Designing a minibinder against the ribosomal silencing factor RsfS

The site on bacterial RsfS poses a mixed chemical problem: aromatic and aliphatic side chains lie among acidic residues and exposed backbone groups, and any partner displaces water from all of them.

The target sequence is: MGVARPSAPPKAGDALPQPPRRKRPTAERHSSETVHTALAVARAALEKKAANLEIIDLVGKADYADYLVLMSANTDRHVRAIADEIQDELRKQKIRPLSVEGLTAGTWVLLDYGDVVVHVFQESSRALYDIDGLWLDAARVPVPADAPVAKT

The starting 68-residue binder is: MKMYIGPYGAPVLYRRKGNKLSAEIFLLDKNGRPRPPFVEVEIPEDMSEEEIRKLINKYVEEFYKEVQ

The predicted pose of the binder on its target:
């Protein structure tokens, strides 16, 4: 009948909701459009020379997203350039982010495309926070060949 | 999705999809090693951003105790 209201002070013996362990998958993979979005992100990032690019497959690991796309950049300007290129390319495909965080500082930019979440790090931020290690047991989607060397 | 700096200087990434809240909390243990827990819980759909951050900060306190 009643639902616990989160704003109420807990009574004696009340506990915070327990975070669940990672949920087991119940669904087959049906996200071919979503994986294509992740690959488009990767291709755009590689055009701007993103480094250490990985696509992490979260299907069955979390409801948070289907794919995380992680990459490294050298400077805040490089981070912003990569983020701008990703947005420009996806906009041509009529795909807009739900949110963008961190653009001003340029140390860690997050582009949220719903089922695809993109992290553009300066490398020191990536190593410090170890998002790679959080999802170490998740599969990686093969990334297209490394960024093209200087194109004319 | 939103980012902020939570208790103990831990960055937090979170998002609400309807009544589902997901958060990545980037804690360091007592040796400075990363121990980032992940949280998914149900919340009322009308919970404000301030209320969401207070809830996440309570999880941060609980996880902090566990990694010390």
């Amino acid at each position: 009948m009643g639902v616990a209201r989160p704003s109420a002070p807990p009574k004696a013996g009340d506990a915070l909701p327990q975070p669940p362990r990672r949920k087991r998958p119940t669904a087959e993979r049906h996200s071919s459009e979503t994986v294509h979005t992740a690959l488009a992100v990767a291709r755009a990032a590689l055009e701007k020379k993103a480094a250490n690019l990985e696509i992490i497959d979260l299907v069955g690991k979390a409801d948070y997203a289907d794919y995380l796309v992680l990459m490294s950049a050298n400077t805040d300007r490089h981070v912003r350039a990569i983020a701008d290129e990703i947005q420009d390319e996806l906009r041509k495909q009529k795909i807009r982010p739900l949110s963008v965080e961190g653009l001003t500082a340029g140390t860690w930019v997050l582009l949220d495309y719903g089922d695809v979440v993109v992290h553009v790090f300066q490398e020191s931020s990536r190593a410090l926070y170890d998002i790679d290690g959080l999802w170490l047991d998740a599969a990686r989607v093969p990334v297209p060949a490394d960024a093209p060397v200087a194109k004319t | 999705m939103k980012m902020y700096i939570g208790p103990y200087g831990a960055p937090v990434l979170y998002r609400r999809k309807g009544n589902k809240l997901s958060a990545e909390i980037f804690l360091l243990d007592k040796n400075g090693r990363p121990r980032p827990p992940f949280v998914e819980v149900e919340i009322p759909e009308d919970m404000s951003e301030e209320e969401i951050r207070k809830l996440i900060n309570k999880y941060v306190e609980e996880f902090y105790k566990e990694v010390q």

The binder meets RsfS mainly through its strands and amino terminus. All structures here, and the effect of every change, are computed rather than measured. Each step modifies the parent, the best design so far.

We begin with lysine 17 to serine and proline 36 to tyrosine. The lysine pairs with target Asp115 and hydrogen-bonds to the Asp63 backbone, while the proline rests on target Leu134. Predicted binding is essentially unchanged. The serine has no lasting contact, but the tyrosine keeps Leu134 and bonds to the target backbone at Tyr129 and Asp130. Gain and loss may cancel, and neither change is kept.

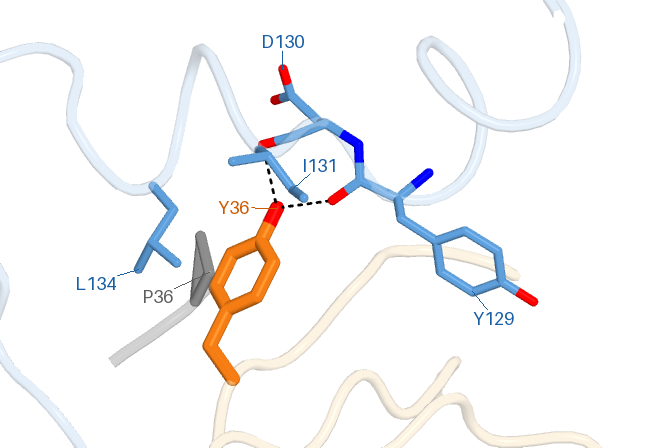
Proline 36 to tyrosine, with the old side chain gray, the new one orange, and target Tyr129, Asp130, Ile131 and Leu134 blue. Throughout, dashed lines are the polar contacts of just the one model drawn; a bond that most other predictions lack is treated as absent in the text.

Next comes methionine 3 to glutamate, at a residue lying against target Glu101, Trp108 and Leu110. The calculation disfavors it. No reliable pose emerges, but a carboxylate would plausibly sit badly on hydrophobic surface beside another acid.

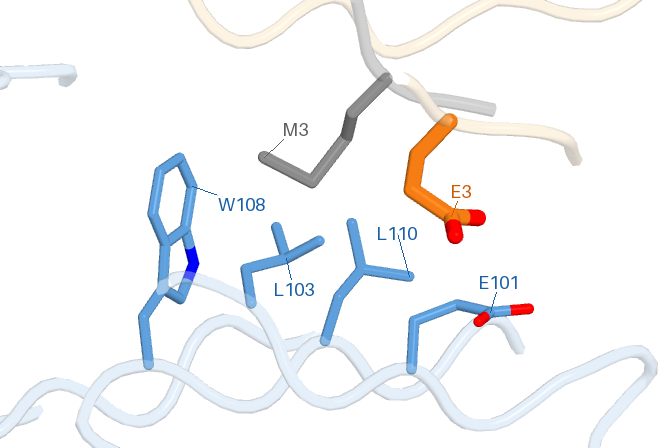
Methionine 3 to glutamate, with target Glu101, Leu103, Trp108 and Leu110.

In the binder's helix, lysine 58 to aspartate replaces a side chain that leans on target Leu16. The prediction holds level, and the parent stays. The pose shifts and the contact disappears, suggesting that it contributes little.

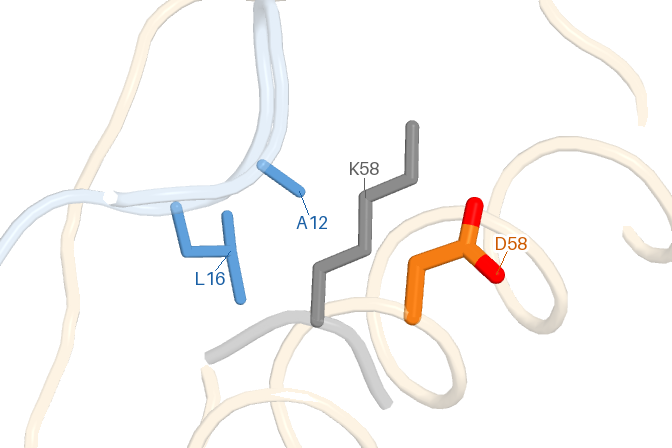
Lysine 58 to aspartate, with target Ala12 and Leu16.

Phenylalanine 63 to methionine alters a helix position with no persistent target contact. The calculation is indifferent. Methionine also finds no partner, and binder Phe38 loses touch with target Trp135 at no evident cost.

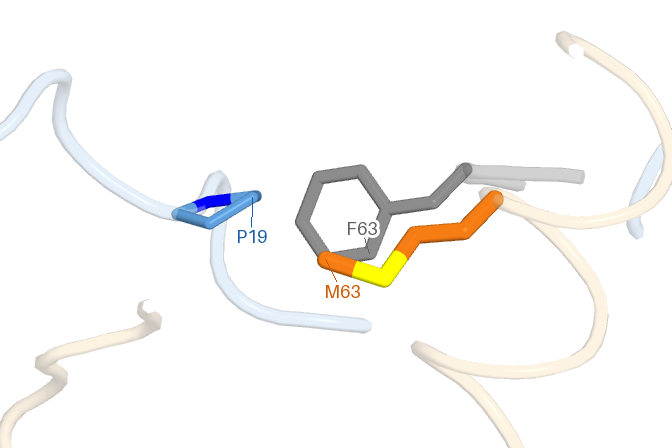
Phenylalanine 63 to methionine, with target Pro19.

Proline 36 to asparagine revisits the fourth-strand residue on target Leu134. This variant is predicted to bind about as well as the parent. Asparagine bonds to the target backbone at Tyr129 and Asp130 but gives up Leu134, and binder Glu24 and Phe38 let go of target Trp135, so the exchange may be even.

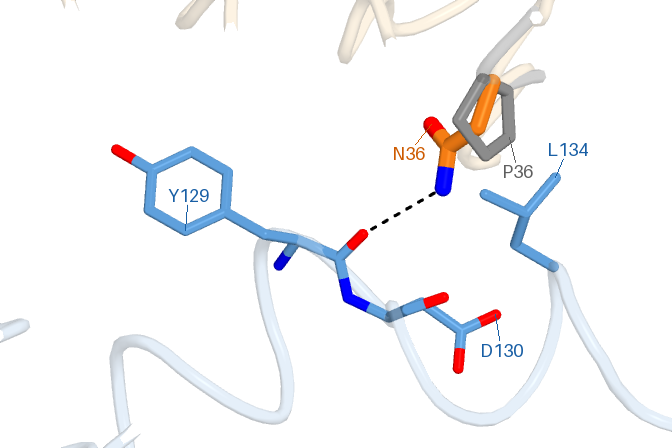
Proline 36 to asparagine, with target Tyr129, Asp130 and Leu134.

Glutamate 51 to aspartate shortens a helix residue that has no stable hold on RsfS. Predicted binding stays much the same. The pose moves, but the aspartate is equally unengaged.

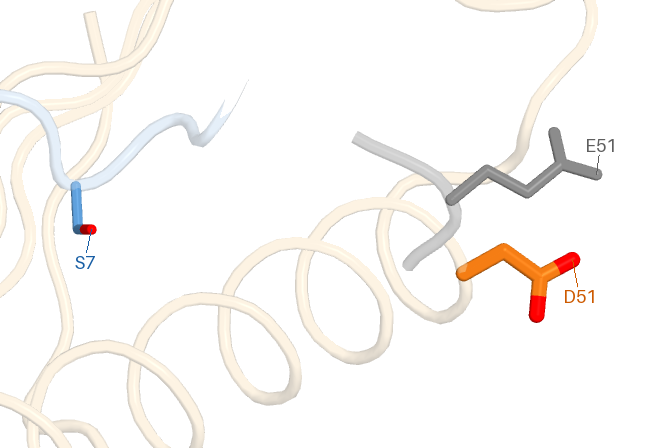
Glutamate 51 to aspartate, with target Ser7.

Phenylalanine 63 to isoleucine puts a branched side chain at the uninvolved helix position tried earlier. The computed effect is neutral, leaving the starting design as parent. Isoleucine makes no lasting contact, and the shifted pose appears to tolerate losses elsewhere, including binder Leu13 against target Trp108.

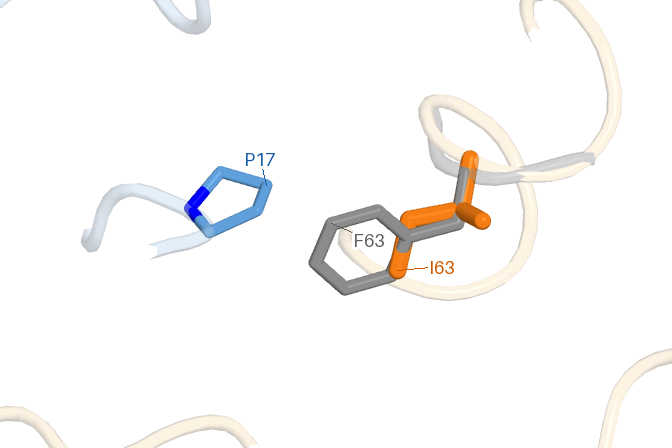
Phenylalanine 63 to isoleucine, with target Pro17 and the old binder overlaid on the new pose.

On the third strand, glutamate 24 to valine replaces a residue that hydrogen-bonds to target Tyr64 and Trp135 and lies against Tyr64 and Leu134. The change is predicted to boost binding greatly, and this design becomes the parent. Valine keeps the packing without the hydrogen bonds. As the pose adjusts, binder Arg15 settles against target Tyr64, and binder Phe38 against target Leu134. Probably those bonds never repaid the cost of stripping water from a carboxylate in such hydrophobic surroundings, and valine also suits a strand.

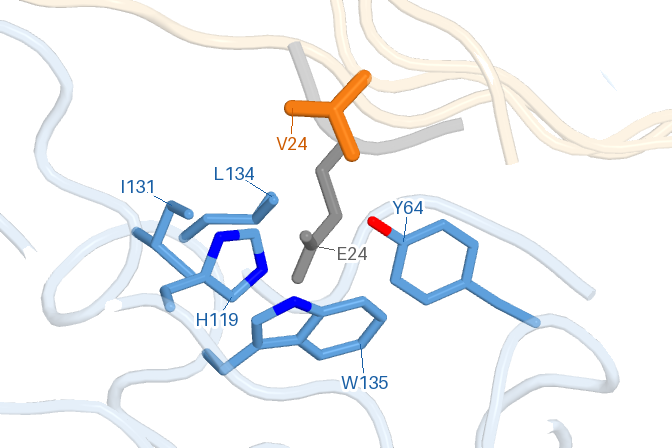
Glutamate 24 to valine, with target Tyr64, His119, Ile131, Leu134 and Trp135.

The next step combines arginine 15 to lysine with phenylalanine 63 to isoleucine. The second-strand arginine forms a salt bridge with target Asp112, and both touches target Tyr64 and Gly114 and bonds to their backbones; the phenylalanine has no regular partner. The pair is strongly disfavored by the calculation. Lysine retains the polar links but not the Gly114 packing, isoleucine stays unengaged, and binder Glu66 leaves target Lys11. These modest differences do not readily explain so large a drop.

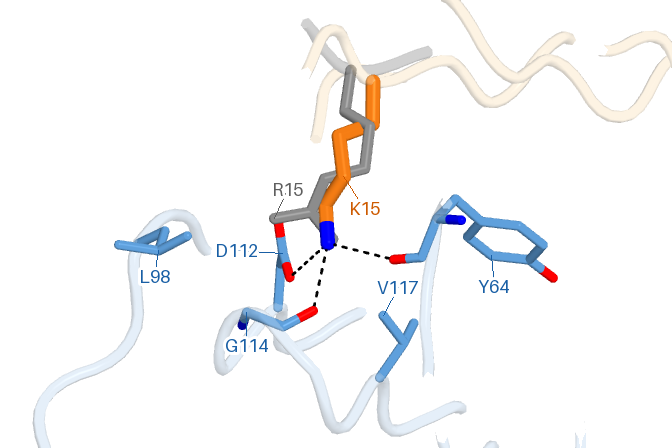
Arginine 15 to lysine, with target Tyr64, Asp112 and Gly114.

Lysine 17 to leucine comes with glutamate 62 to tyrosine. The lysine holds target Asp115 and the Asp63 backbone, while the glutamate sits near the like charge of target Asp14. The variant is predicted to bind far worse. Leucine only grazes Asp63, and tyrosine finds no steady partner. Losing the lysine's polar links may outweigh any relief from repulsion, though the two changes cannot be separated.

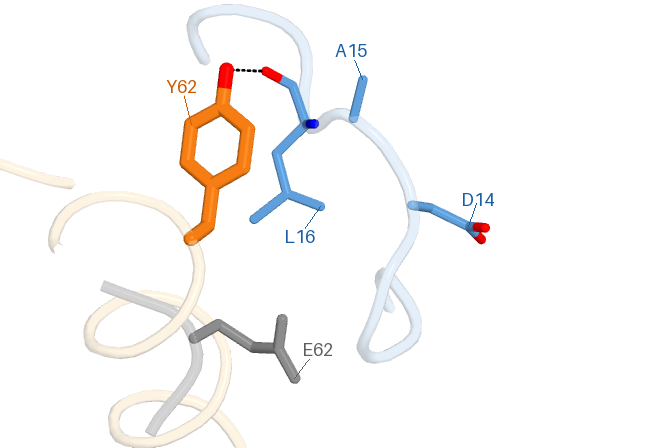
Glutamate 62 to tyrosine, with target Asp14, Ala15 and Leu16.

Phenylalanine 38 to aspartate is paired with glutamate 66 to lysine. The ring covers target Ala62, Tyr64, Leu134 and Trp135, and the glutamate touches target Lys11. Together they are predicted to diminish binding sharply. Neither new residue holds a contact, and in the shifted pose binder Lys17 and Lys20 lose their salt bridges. Trading a ring for a charge over hydrophobic surface is the likelier cause, but this step does not isolate it.

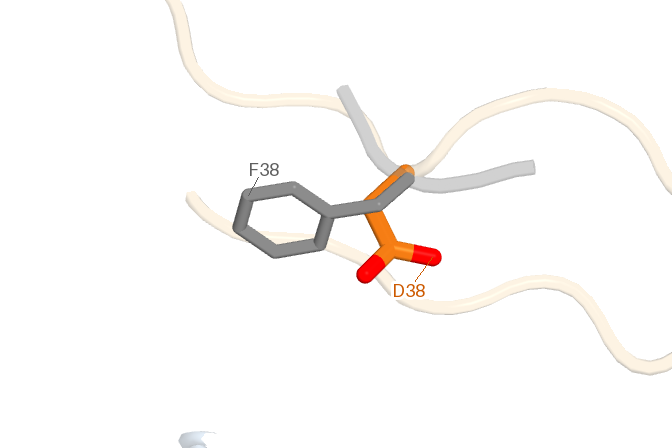
Phenylalanine 38 to aspartate, with the old binder overlaid on the new pose and no target residue near enough to draw.

Methionine 1 to glutamine alters the amino terminus, which nestles among target Tyr64, Leu110, Asp112 and Val117 and bonds through its backbone to Ser99 and Asp112. The calculation heavily disfavors it. Glutamine adds a hydrogen bond to Tyr64 but loses Val117 and Ser99, and binder Met3 comes away from target Glu101 and Trp108. This spot seems to prefer a nonpolar chain to an amide of similar length.

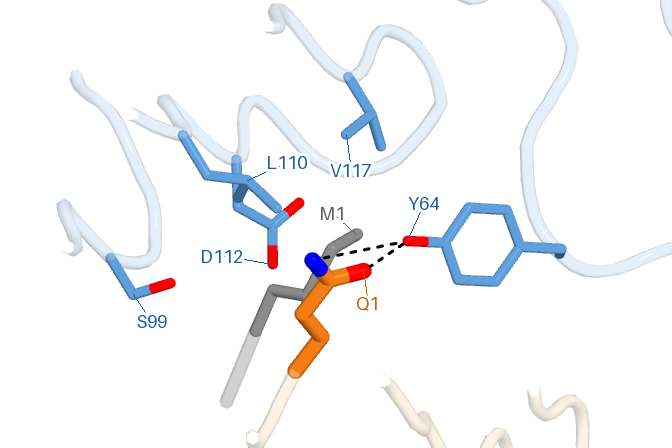
Methionine 1 to glutamine, with target Tyr64, Ser99, Leu110, Asp112 and Val117.

Methionine 3 to glutamate now accompanies arginine 15 to serine. In this parent the methionine touches target Glu101 and Trp108, and the arginine engages target Tyr64, Asp112 and Gly114. Predicted binding is much diminished. There is no trustworthy pose to inspect, but adding an acid and removing a base should both be unhelpful against an acidic surface.

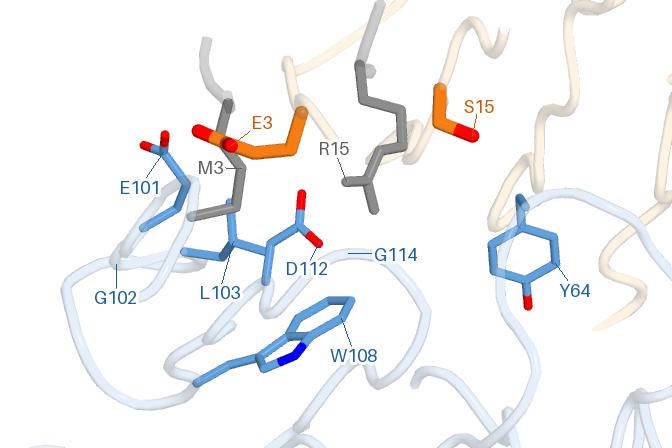
Methionine 3 to glutamate and arginine 15 to serine, with target Tyr64, Glu101, Trp108, Asp112 and Gly114.

Arginine 15 to lysine is then tried alone, from the same contacts with target Tyr64, Asp112 and Gly114. It is predicted to bind worse, though by less than when combined with the isoleucine. The salt bridge and backbone bonds survive, but the Gly114 packing goes again, and binder Leu13 slips off target Leu110. Charge alone seems insufficient, and arginine's reach and flat guanidinium group probably matter.

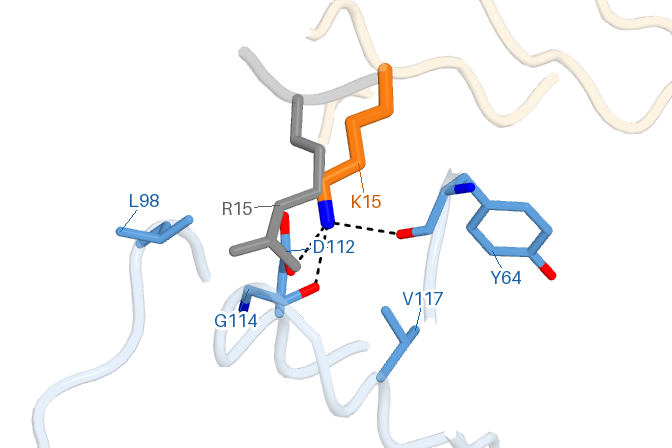
Arginine 15 to lysine, with target Tyr64, Leu98, Asp112, Gly114 and Val117.

Leucine 28 to lysine changes a third-strand residue resting on target Leu128. The calculation favors it, and it is carried forward. Lysine merely brushes Leu128, and the pose shifts, taking binder Met3 off target Glu101 and Trp108. The contacts do not account for the gain, although extra positive charge may suit this acidic site.

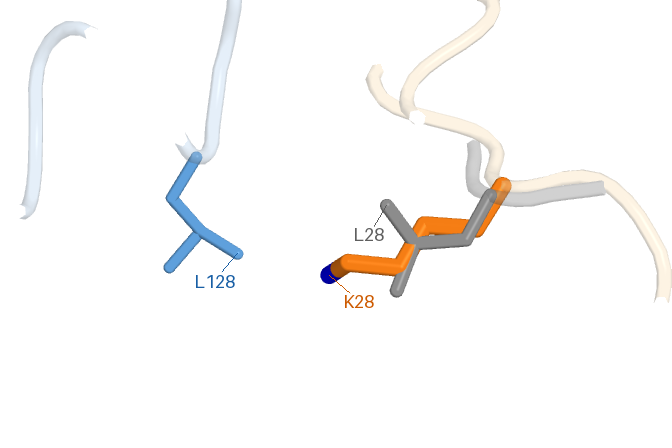
Leucine 28 to lysine, with target Leu128.

From that parent come lysine 28 to arginine and proline 37 to lysine, at residues that only skim target Leu128 and Leu134, respectively. The pair is predicted to boost binding, and both are kept. Arginine lies against Leu128 and bonds to its backbone, the new lysine still just skims Leu134, and binder Pro36 regains its contact with that leucine. The arginine offers the more visible explanation, but the added charge at binder position 37 could also contribute.

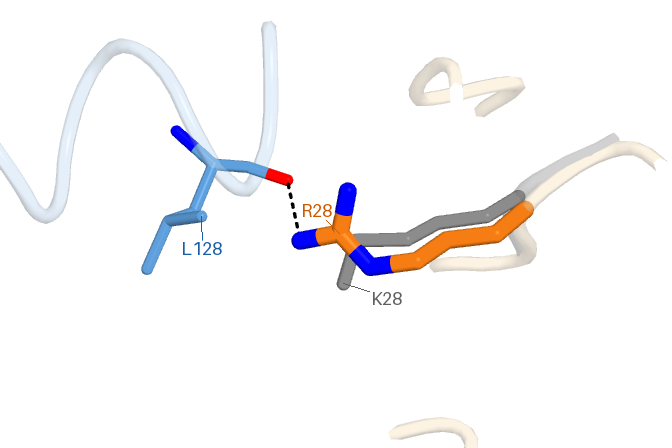
Lysine 28 to arginine, with target Leu128 and the old binder overlaid on the new pose.

This design, carrying Val24, Arg28 and Lys37, is the best overall. Its interface is confidently modelled, and it is predicted to bind far better than the start.

Its sequence is: MKMYIGPYGAPVLYRRKGNKLSAVIFLRDKNGRPRPKFVEVEIPEDMSEEEIRKLINKYVEEFYKEVQ

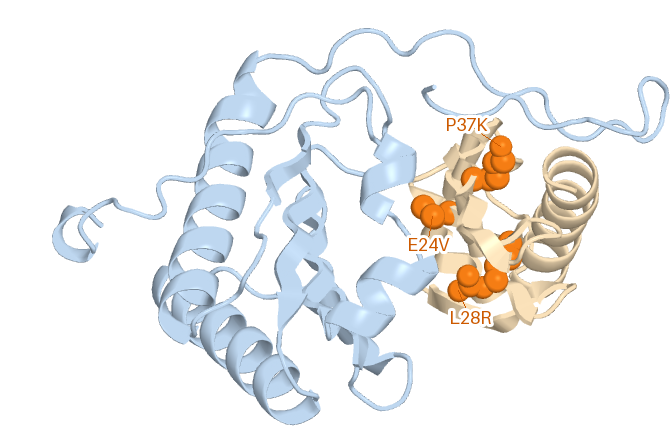
The final complex, with the target pale blue, the binder pale orange and side chains that differ from the start as orange spheres.

The predictions favor a hydrophobic centre bordered by positive charge. Binder position 24 does better with a small nonpolar side chain against target Tyr64 than with a hydrogen-bonding acid. Around it, the favored design keeps Met1 against target Leu110 and Val117, a nonpolar Met3, and aromatic rings at 38 and 26, although 38 was changed only in a pair and 26 never.

At the border, the calculation prefers arginine to lysine at binder position 15, facing target Asp112, and a basic residue to leucine at 28, beside target Leu128. Binder Lys17 and Lys20 complement target Asp115 and Asp63, though the evidence for Lys17 is mixed and Lys20 is untested. Single changes in the helix make little predicted difference. What the predictions advise against is putting an acid on the hydrophobic surface, making the first residue polar, or giving up nonpolar packing merely to gain a hydrogen bond.